# Editing a helical minibinder against a fructose IIA component

The starting design is an 82-residue minibinder that lays two helices against its target, the PTS system fructose IIA component from Selenomonas.

Target: MFAIIVGTHGRLAEELLSSVEMIFGEVQNTAAVTFLPGEGPADITAKYEAVLEKLDTSGGVLFLVDIFGGTPYNAACRIVINNEQYGIVTGVSMPMLVDMANTQALDEGTDIRALMEKAASVGQKGIRLFHASAVNS

Starting design: SDEELERILIEQYLEWLREVRARIESNIRRLRRRARRLAAAERRGDPEASRELRKTRRRLAQARRRLAHVSRAIEREERRLQ

Computed backbone of the complex, before any changes:
Amino acid sequence: MFAIIVGTHGRLAEELLSSVEMIFGEVQNTAAVTFLPGEGPADITAKYEAVLEKLDTSGGVLFLVDIFGGTPYNAACRIVINNEQYGIVTGVSMPMLVDMANTQALDEGTDIRALMEKAASVGQKGIRLFHASAVNS
Amino acid sequence: SDEELERILIEQYLEWLREVRARIESNIRRLRRRARRLAAAERRGDPEASRELRKTRRRLAQARRRLAHVSRAIEREERRLQ
Repeated sequence: MFAIIVGTHGRLAEELLSSVEMIFGEVQNTAAVTFLPGEGPADITAKYEAVLEKLDTSGGVLFLVDIFGGTPYNAACRIVINNEQYGIVTGVSMPMLVDMANTQALDEGTDIRALMEKAASVGQKGIRLFHASAVNS
Repeated sequence: SDEELERILIEQYLEWLREVRARIESNIRRLRRRARRLAAAERRGDPEASRELRKTRRRLAQARRRLAHVSRAIEREERRLQ
């Protein structure tokens, strides 16, 4: 089973997991990590390392972070570079997280690069558009 | 009309929920196939199969709980169309 770590500015990671559980039910082998005001890169790195000690990482680790180039992303990069079974996807969303939790439950082995591409694809497909012209044109 | 807009919005959310349900159902089918293979291996005396079968059954139970969660959400939204 691969582990999921959601890393974000503020408490967004915690709220994303809570919201997903409203619709999907309990999410296993997953942790939320926050980057709070007043913290620096060392603080979130320590938080990442703490959750890695608690999670089952034997099947790899997928980091789902808020924005490309932010501190949650950069701290995750420093961990991921040292392990070929780890990966990062940015732009975390509820559709992305639901899909990855469902994929995790199947536990058919982990190709982390395929998981990253699937997460990115689902995240993109979960962005939909609506405008009055679809109804009122 | 306001009624037409309401229906469109509900149907859009249902589309996504039904996709989630379909993925959970696919997981259940695959986990059931795995459990059958492991049960056969256990009967042949494979000691690893017993442990893997217990893990697979726990994951099936969880997937069924997730299916119930999503199905209730779908039913709630379908009632709004009536």

The binder's helix 1 crosses a nonpolar patch formed by target Ile23, Phe24 and Val98, then continues past Asn102 and Leu106. Helix 2 meets target Asp107 and the stretch from Phe24 to Gln28. All structures here are computed, and every effect on binding is a judgement drawn from a predicted interface rather than a measurement.

Each trial edits the parent sequence, meaning the best design so far.

## The acidic loop and the nonpolar patch

Problem 1. Arg59, on binder helix 2, lies against the target's loop residue Asp107 and forms a salt bridge with it. What does R59N do?

Solution. Affinity is expected to stay about the same, and the parent sequence is kept. Asn59 only grazes target Ala105 and Asp107, but binder Lys55 now pairs with Asp107, which may offset the loss in this setting.

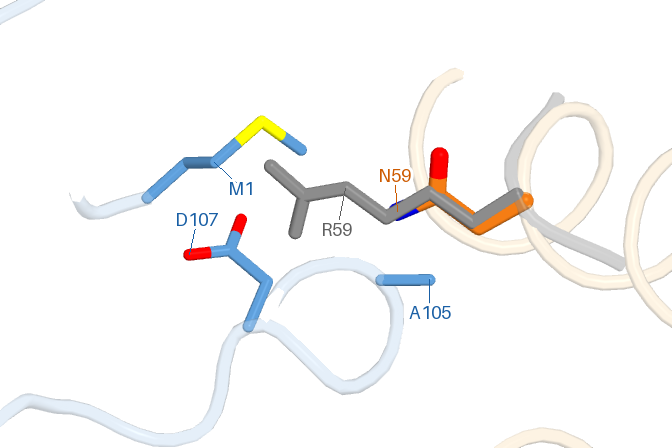
R59N near target Met1, Ala105 and Asp107, with the old side chain gray, the new one orange and target residues blue. Each close-up shows one of several predicted models, with close polar atoms joined by dashes; the text follows the consensus of the predictions, so the two can differ.

Problem 2. On helix 1, binder Ile24 rests against target Phe24. How does I24Q fare?

Solution. The edit is expected to reduce affinity and is dropped. The variant has no reliable modelled placement, but a polar amide is probably a poorer partner for the aromatic ring than a branched hydrocarbon.

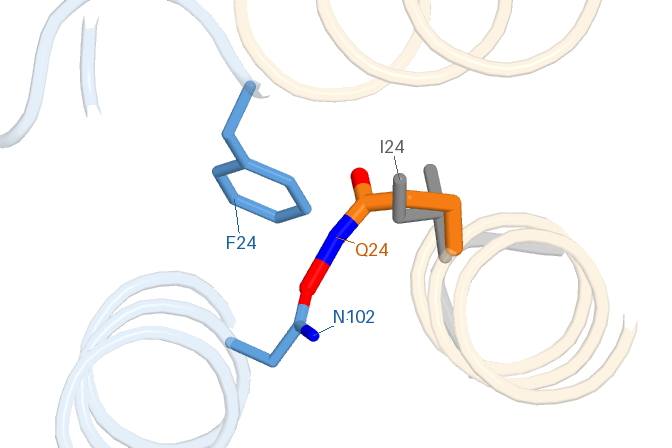
I24Q beside target Phe24 and Asn102.

Problem 3. Binder Trp16, on helix 1, contacts target Ile23 and Val98. What follows from W16Y?

Solution. This variant is expected to be a stronger binder and becomes the parent sequence. Tyr16 keeps the Ile23 contact and gives up Val98. Binder Arg34 and His69 gain hydrogen bonds to the target backbone at Asp107 and Glu21, respectively, while binder Val20 and Gln62 lose packing against target Phe24 and Gln28. The smaller ring may let the helices settle differently.

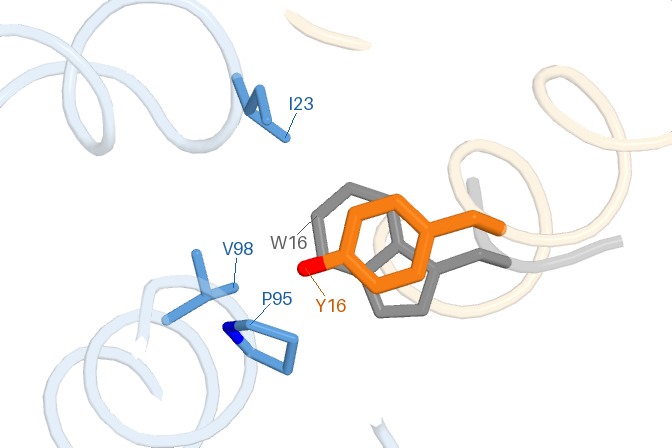
W16Y with target Ile23, Pro95 and Val98.

Problem 4. With Tyr16 in place, binder Arg59 still forms its salt bridge with target Asp107. What does R59N do here?

Solution. A weaker binder is expected, so Arg59 stays. Asn59 makes only glancing contacts. Binder Lys55 again pairs with Asp107, Val20 regains target Phe24, and Gln62 bonds to the backbone of target Glu26. However, binder Tyr16 leaves target Ile23, and binder Arg23 and His69 lose hydrogen bonds to target Asn102 and Glu21. These distant losses may explain why the same edit fares differently in a different parent sequence.

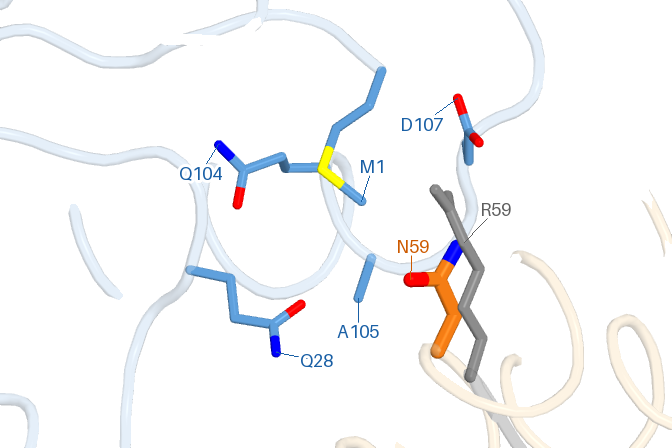
R59N among target Met1, Gln28, Gln104, Ala105 and Asp107.

## Around target Arg128, Phe24 and Asn102

Problem 5. Glu15, on binder helix 1, just brushes target Arg128. What is the effect of E15F?

Solution. It is expected to reduce affinity sharply and is discarded. No dependable arrangement emerges for the complex. Phenylalanine may sacrifice a useful attraction between opposite charges, though so light a contact hardly explains so large an effect.

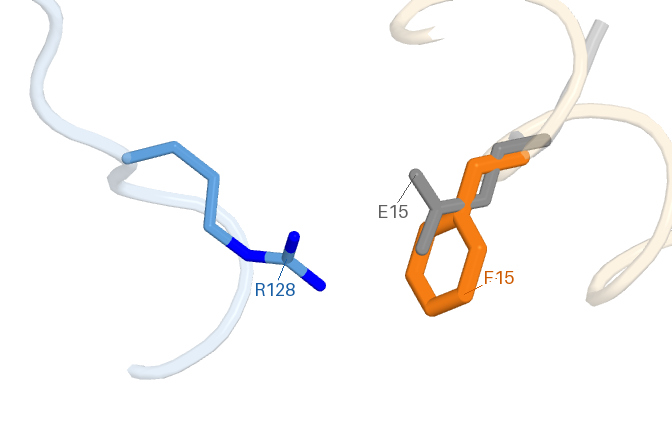
E15F next to target Arg128.

Problem 6. I24R puts a long, charged side chain where binder Ile24 meets target Phe24. How does it compare with the parent sequence?

Solution. The variant is expected to be a much weaker binder and is set aside. Its position on the target is uncertain. The likely cost is stripping water from a charged group to fit it against a nonpolar surface.

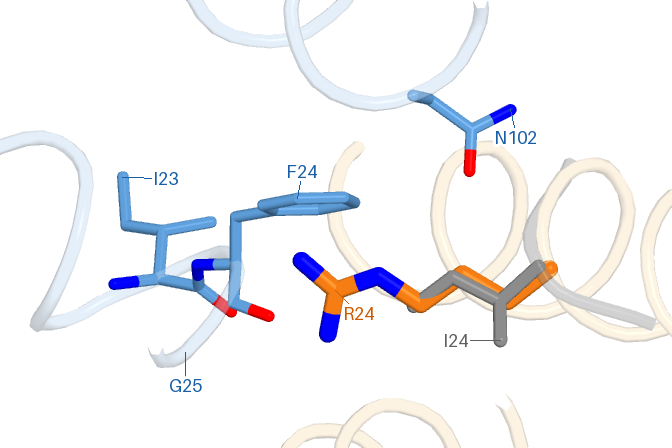
I24R overlaid on the parent sequence's pose, with target Ile23, Phe24, Gly25 and Asn102.

Problem 7. Binder Arg66, on helix 2, lies against target Phe24 and hydrogen-bonds to the backbone of Glu26. What comes of R66I?

Solution. Affinity is expected to fall steeply, and Arg66 is retained. The variant cannot be placed with confidence. Isoleucine is nonpolar like arginine's stem, but it is shorter and has no side-chain donor, so it probably cannot serve both roles.

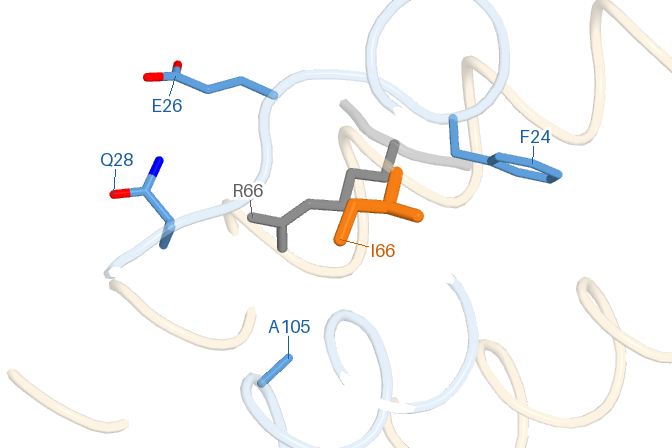
R66I with target Phe24, Glu26, Gln28 and Ala105.

Problem 8. Binder Ile24 still contacts target Phe24 in the Tyr16 parent sequence. What does I24Q do in this background?

Solution. Here it is expected to reduce affinity greatly, and it is dropped. The bound geometry is again unresolved. Glutamine and arginine both fare poorly, suggesting that this site disfavors polar groups whether or not they carry a charge.

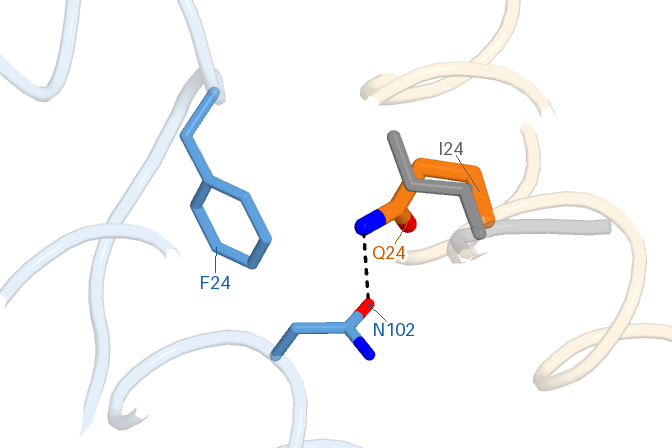
I24Q near target Phe24 and Asn102.

Problem 9. Leu17, on binder helix 1, lightly touches target Ile23. What happens with L17I?

Solution. Little change in affinity is expected, and Leu17 remains. Ile17 touches Ile23 just as lightly, so the two isomers seem about equivalent here. Binder Tyr16 loses its packing against Ile23 and His69 its bond to target Glu21, with little apparent cost.

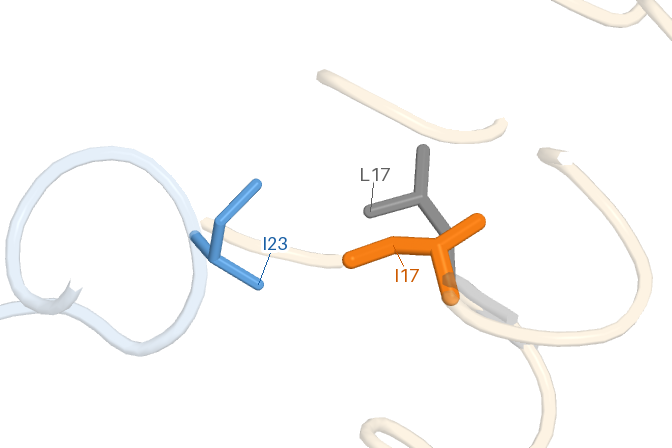
L17I beside target Ile23.

Problem 10. Binder Asn27, on helix 1, hydrogen-bonds to the backbone and side chain of target Asn102 and rests against Leu106. How does N27R fare?

Solution. A far weaker binder is expected, so the edit is not kept. There is no trustworthy pose to inspect. Asparagine's short amide can both donate and accept hydrogen bonds, and arginine probably overshoots that close fit.

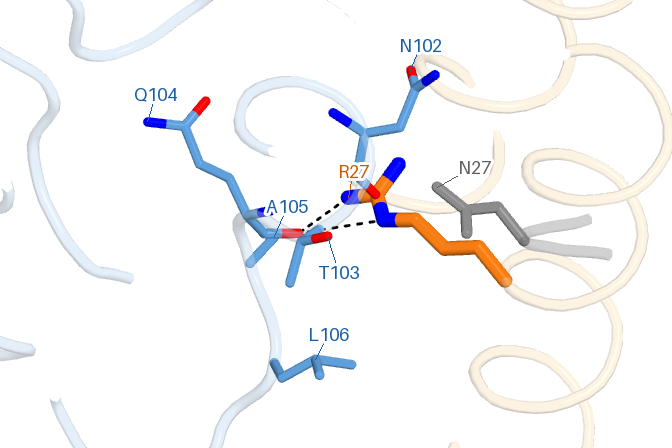
N27R along target Asn102, Thr103, Gln104, Ala105 and Leu106.

## The target helices at Met22 and Asp99

Problem 11. On helix 2, binder His69 hydrogen-bonds to the backbone of target Glu21 and Met22 and sits against Gly25. What does H69Y do?

Solution. The edit is expected to reduce affinity severely, and His69 stays. The variant's contacts cannot be read reliably. Tyrosine may be too long for a spot where histidine presents its ring nitrogens close to the target backbone.

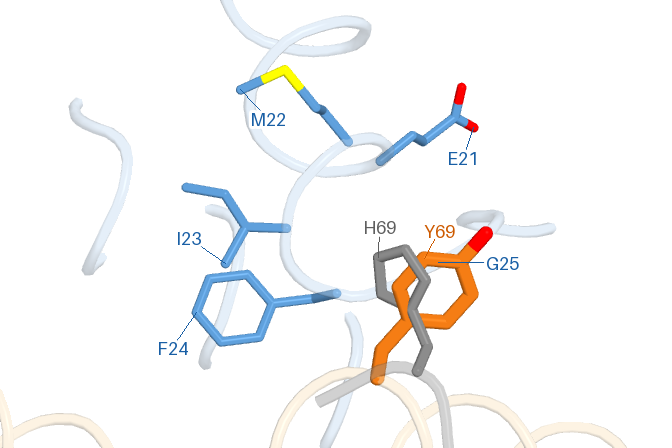
H69Y with the target stretch from Glu21 to Gly25.

Problem 12. Ala73, a turn farther along binder helix 2, has no consistent contact with the target. What follows from A73L?

Solution. It is expected to enhance affinity and joins W16Y in the parent sequence. Leu73 reaches target Ile23, and binder Leu17 now packs there too. Binder Tyr16 leaves Ile23, and His69 loses its contacts with target Glu21 and Gly25. Enclosing Ile23 between leucines probably buries enough nonpolar surface to outweigh those losses.

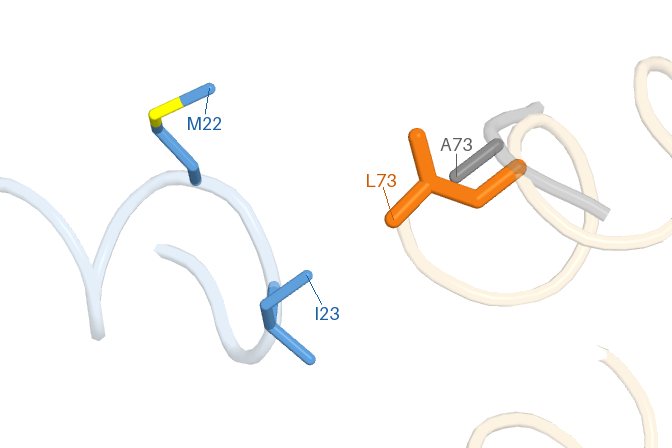
A73L near target Met22 and Ile23.

Problem 13. Binder Arg23, on helix 1, makes a salt bridge with target Asp99 and a backbone hydrogen bond to Asn102. What is the effect of R23K?

Solution. A stronger binder is expected, and R23K is carried forward. Lys23 keeps both interactions while sitting near the like charge of target Lys118. The contacts do not explain the gain.

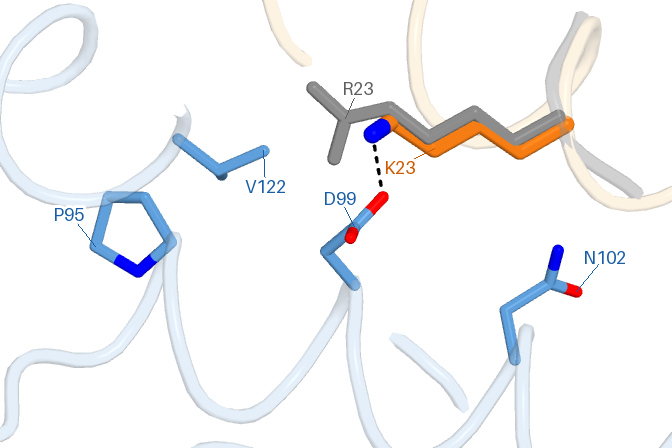
R23K among target Pro95, Asp99, Asn102 and Val122.

## The rim from target Leu106 to Glu108

Problem 14. Arg34, on binder helix 1, hydrogen-bonds to the backbone of target Leu106. What comes of R34M?

Solution. This edit is expected to reduce affinity and is left out. Met34 merely skims target Glu108. Its side chain cannot donate a hydrogen bond, which likely accounts for the loss.

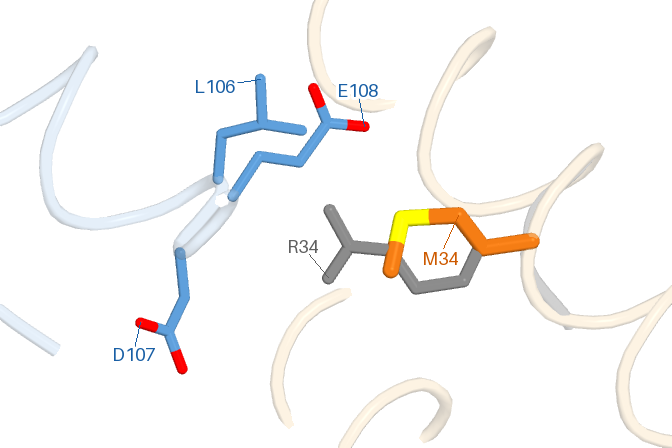
R34M beside target Leu106, Asp107 and Glu108.

Problem 15. Binder Arg59 continues to lie against target Asp107 and pair with its charge. How does R59F fare?

Solution. The variant is expected to bind about as well, leaving the parent sequence unchanged. Phe59 rests against target Met1 and Asp107, while binder Lys55 supplies a salt bridge to Asp107. Together these may make up for the arginine.

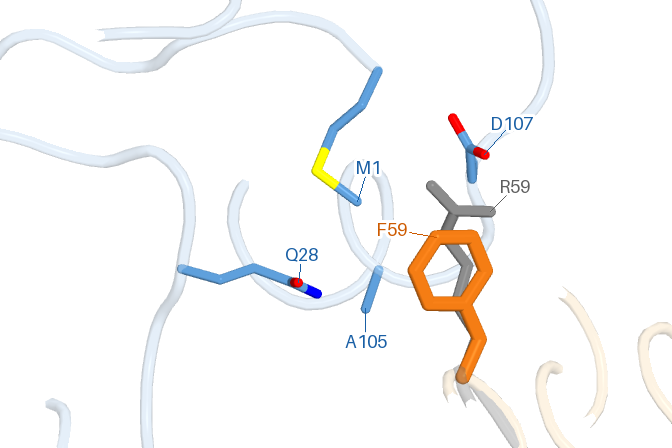
R59F with target Met1, Gln28, Ala105 and Asp107.

Problem 16. R59Q puts a neutral amide in place of the same binder arginine facing target Asp107. What happens?

Solution. No appreciable shift in affinity is expected, and Arg59 is kept. Gln59 hydrogen-bonds to Asp107, and binder Lys55 again forms the salt bridge, although binder Tyr16 loses its contact with target Pro95. Lys55 also stepped in during trial 4, so it seems not always to suffice; keeping a direct contact at position 59 may help.

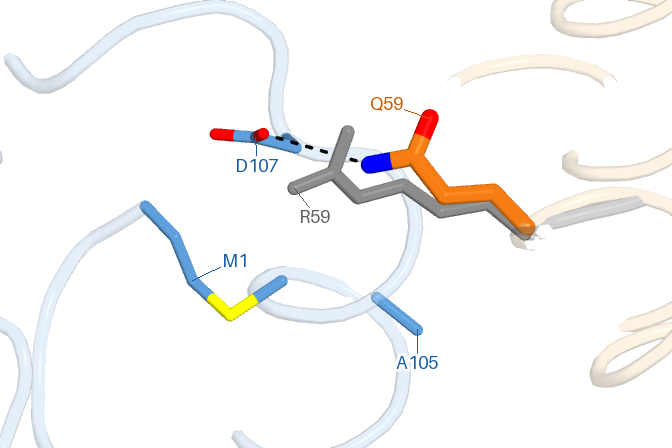
R59Q near target Met1, Ala105 and Asp107.

Problem 17. Binder Arg30, on helix 1, leans on target Leu106 and forms a salt bridge with Glu108. What does R30A do?

Solution. Predicted affinity is essentially unchanged, and the edit is not adopted. Ala30 still contacts Leu106, but the salt bridge is gone, as is binder Tyr16's contact with target Pro95. The charge pair may add little because water competes for both partners.

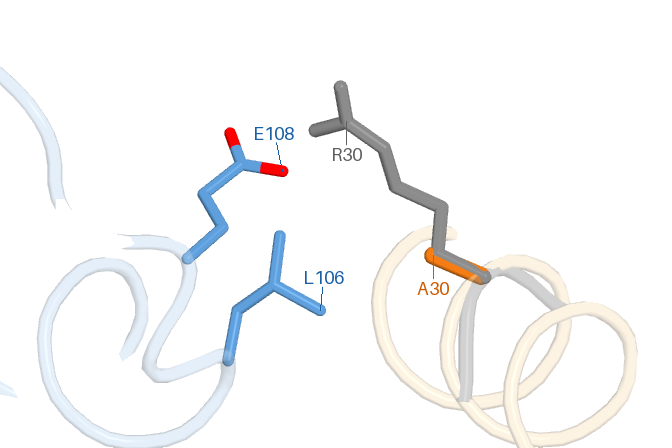
R30A beside target Leu106 and Glu108.

## The whole interface

The best design carries W16Y/R23K/A73L and is expected to be a much stronger binder than the starting design, with a confidently predicted interface.

Final design: SDEELERILIEQYLEYLREVRAKIESNIRRLRRRARRLAAAERRGDPEASRELRKTRRRLAQARRRLAHVSRLIEREERRLQ

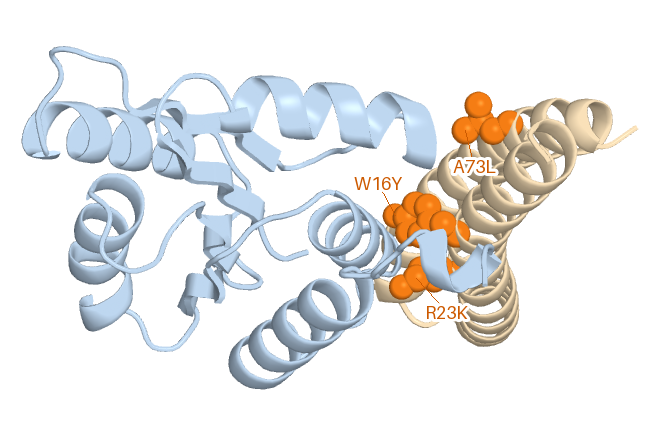
The final complex, with the target pale blue, the binder pale orange and the W16Y/R23K/A73L side chains as orange spheres.

The predictions favor a nonpolar center, with binder Ile24 against target Phe24 and binder Leu17 and Leu73 around target Ile23. Nearby, they prefer tyrosine to tryptophan at binder position 16, and lysine to arginine at position 23, opposite target Asp99.

Around that center, they favor binder side chains that hydrogen-bond to the target backbone: Asn27 to Asn102, Arg34 to Leu106, Arg66 to Glu26 and His69 to Met22. They also favor keeping binder Glu15, which pairs with target Arg128 in the final design. Each of these positions saw only one replacement, so other residues might serve.

The salt bridges from binder positions 30 and 59 look more dispensable. Alanine is tolerated at 30, and phenylalanine or glutamine at 59, while asparagine at 59 depends on the background. The predictions most strongly disfavor polar or charged residues at binder position 24, nonpolar replacements at 15 and 66, and bulkier side chains at 27 and 69.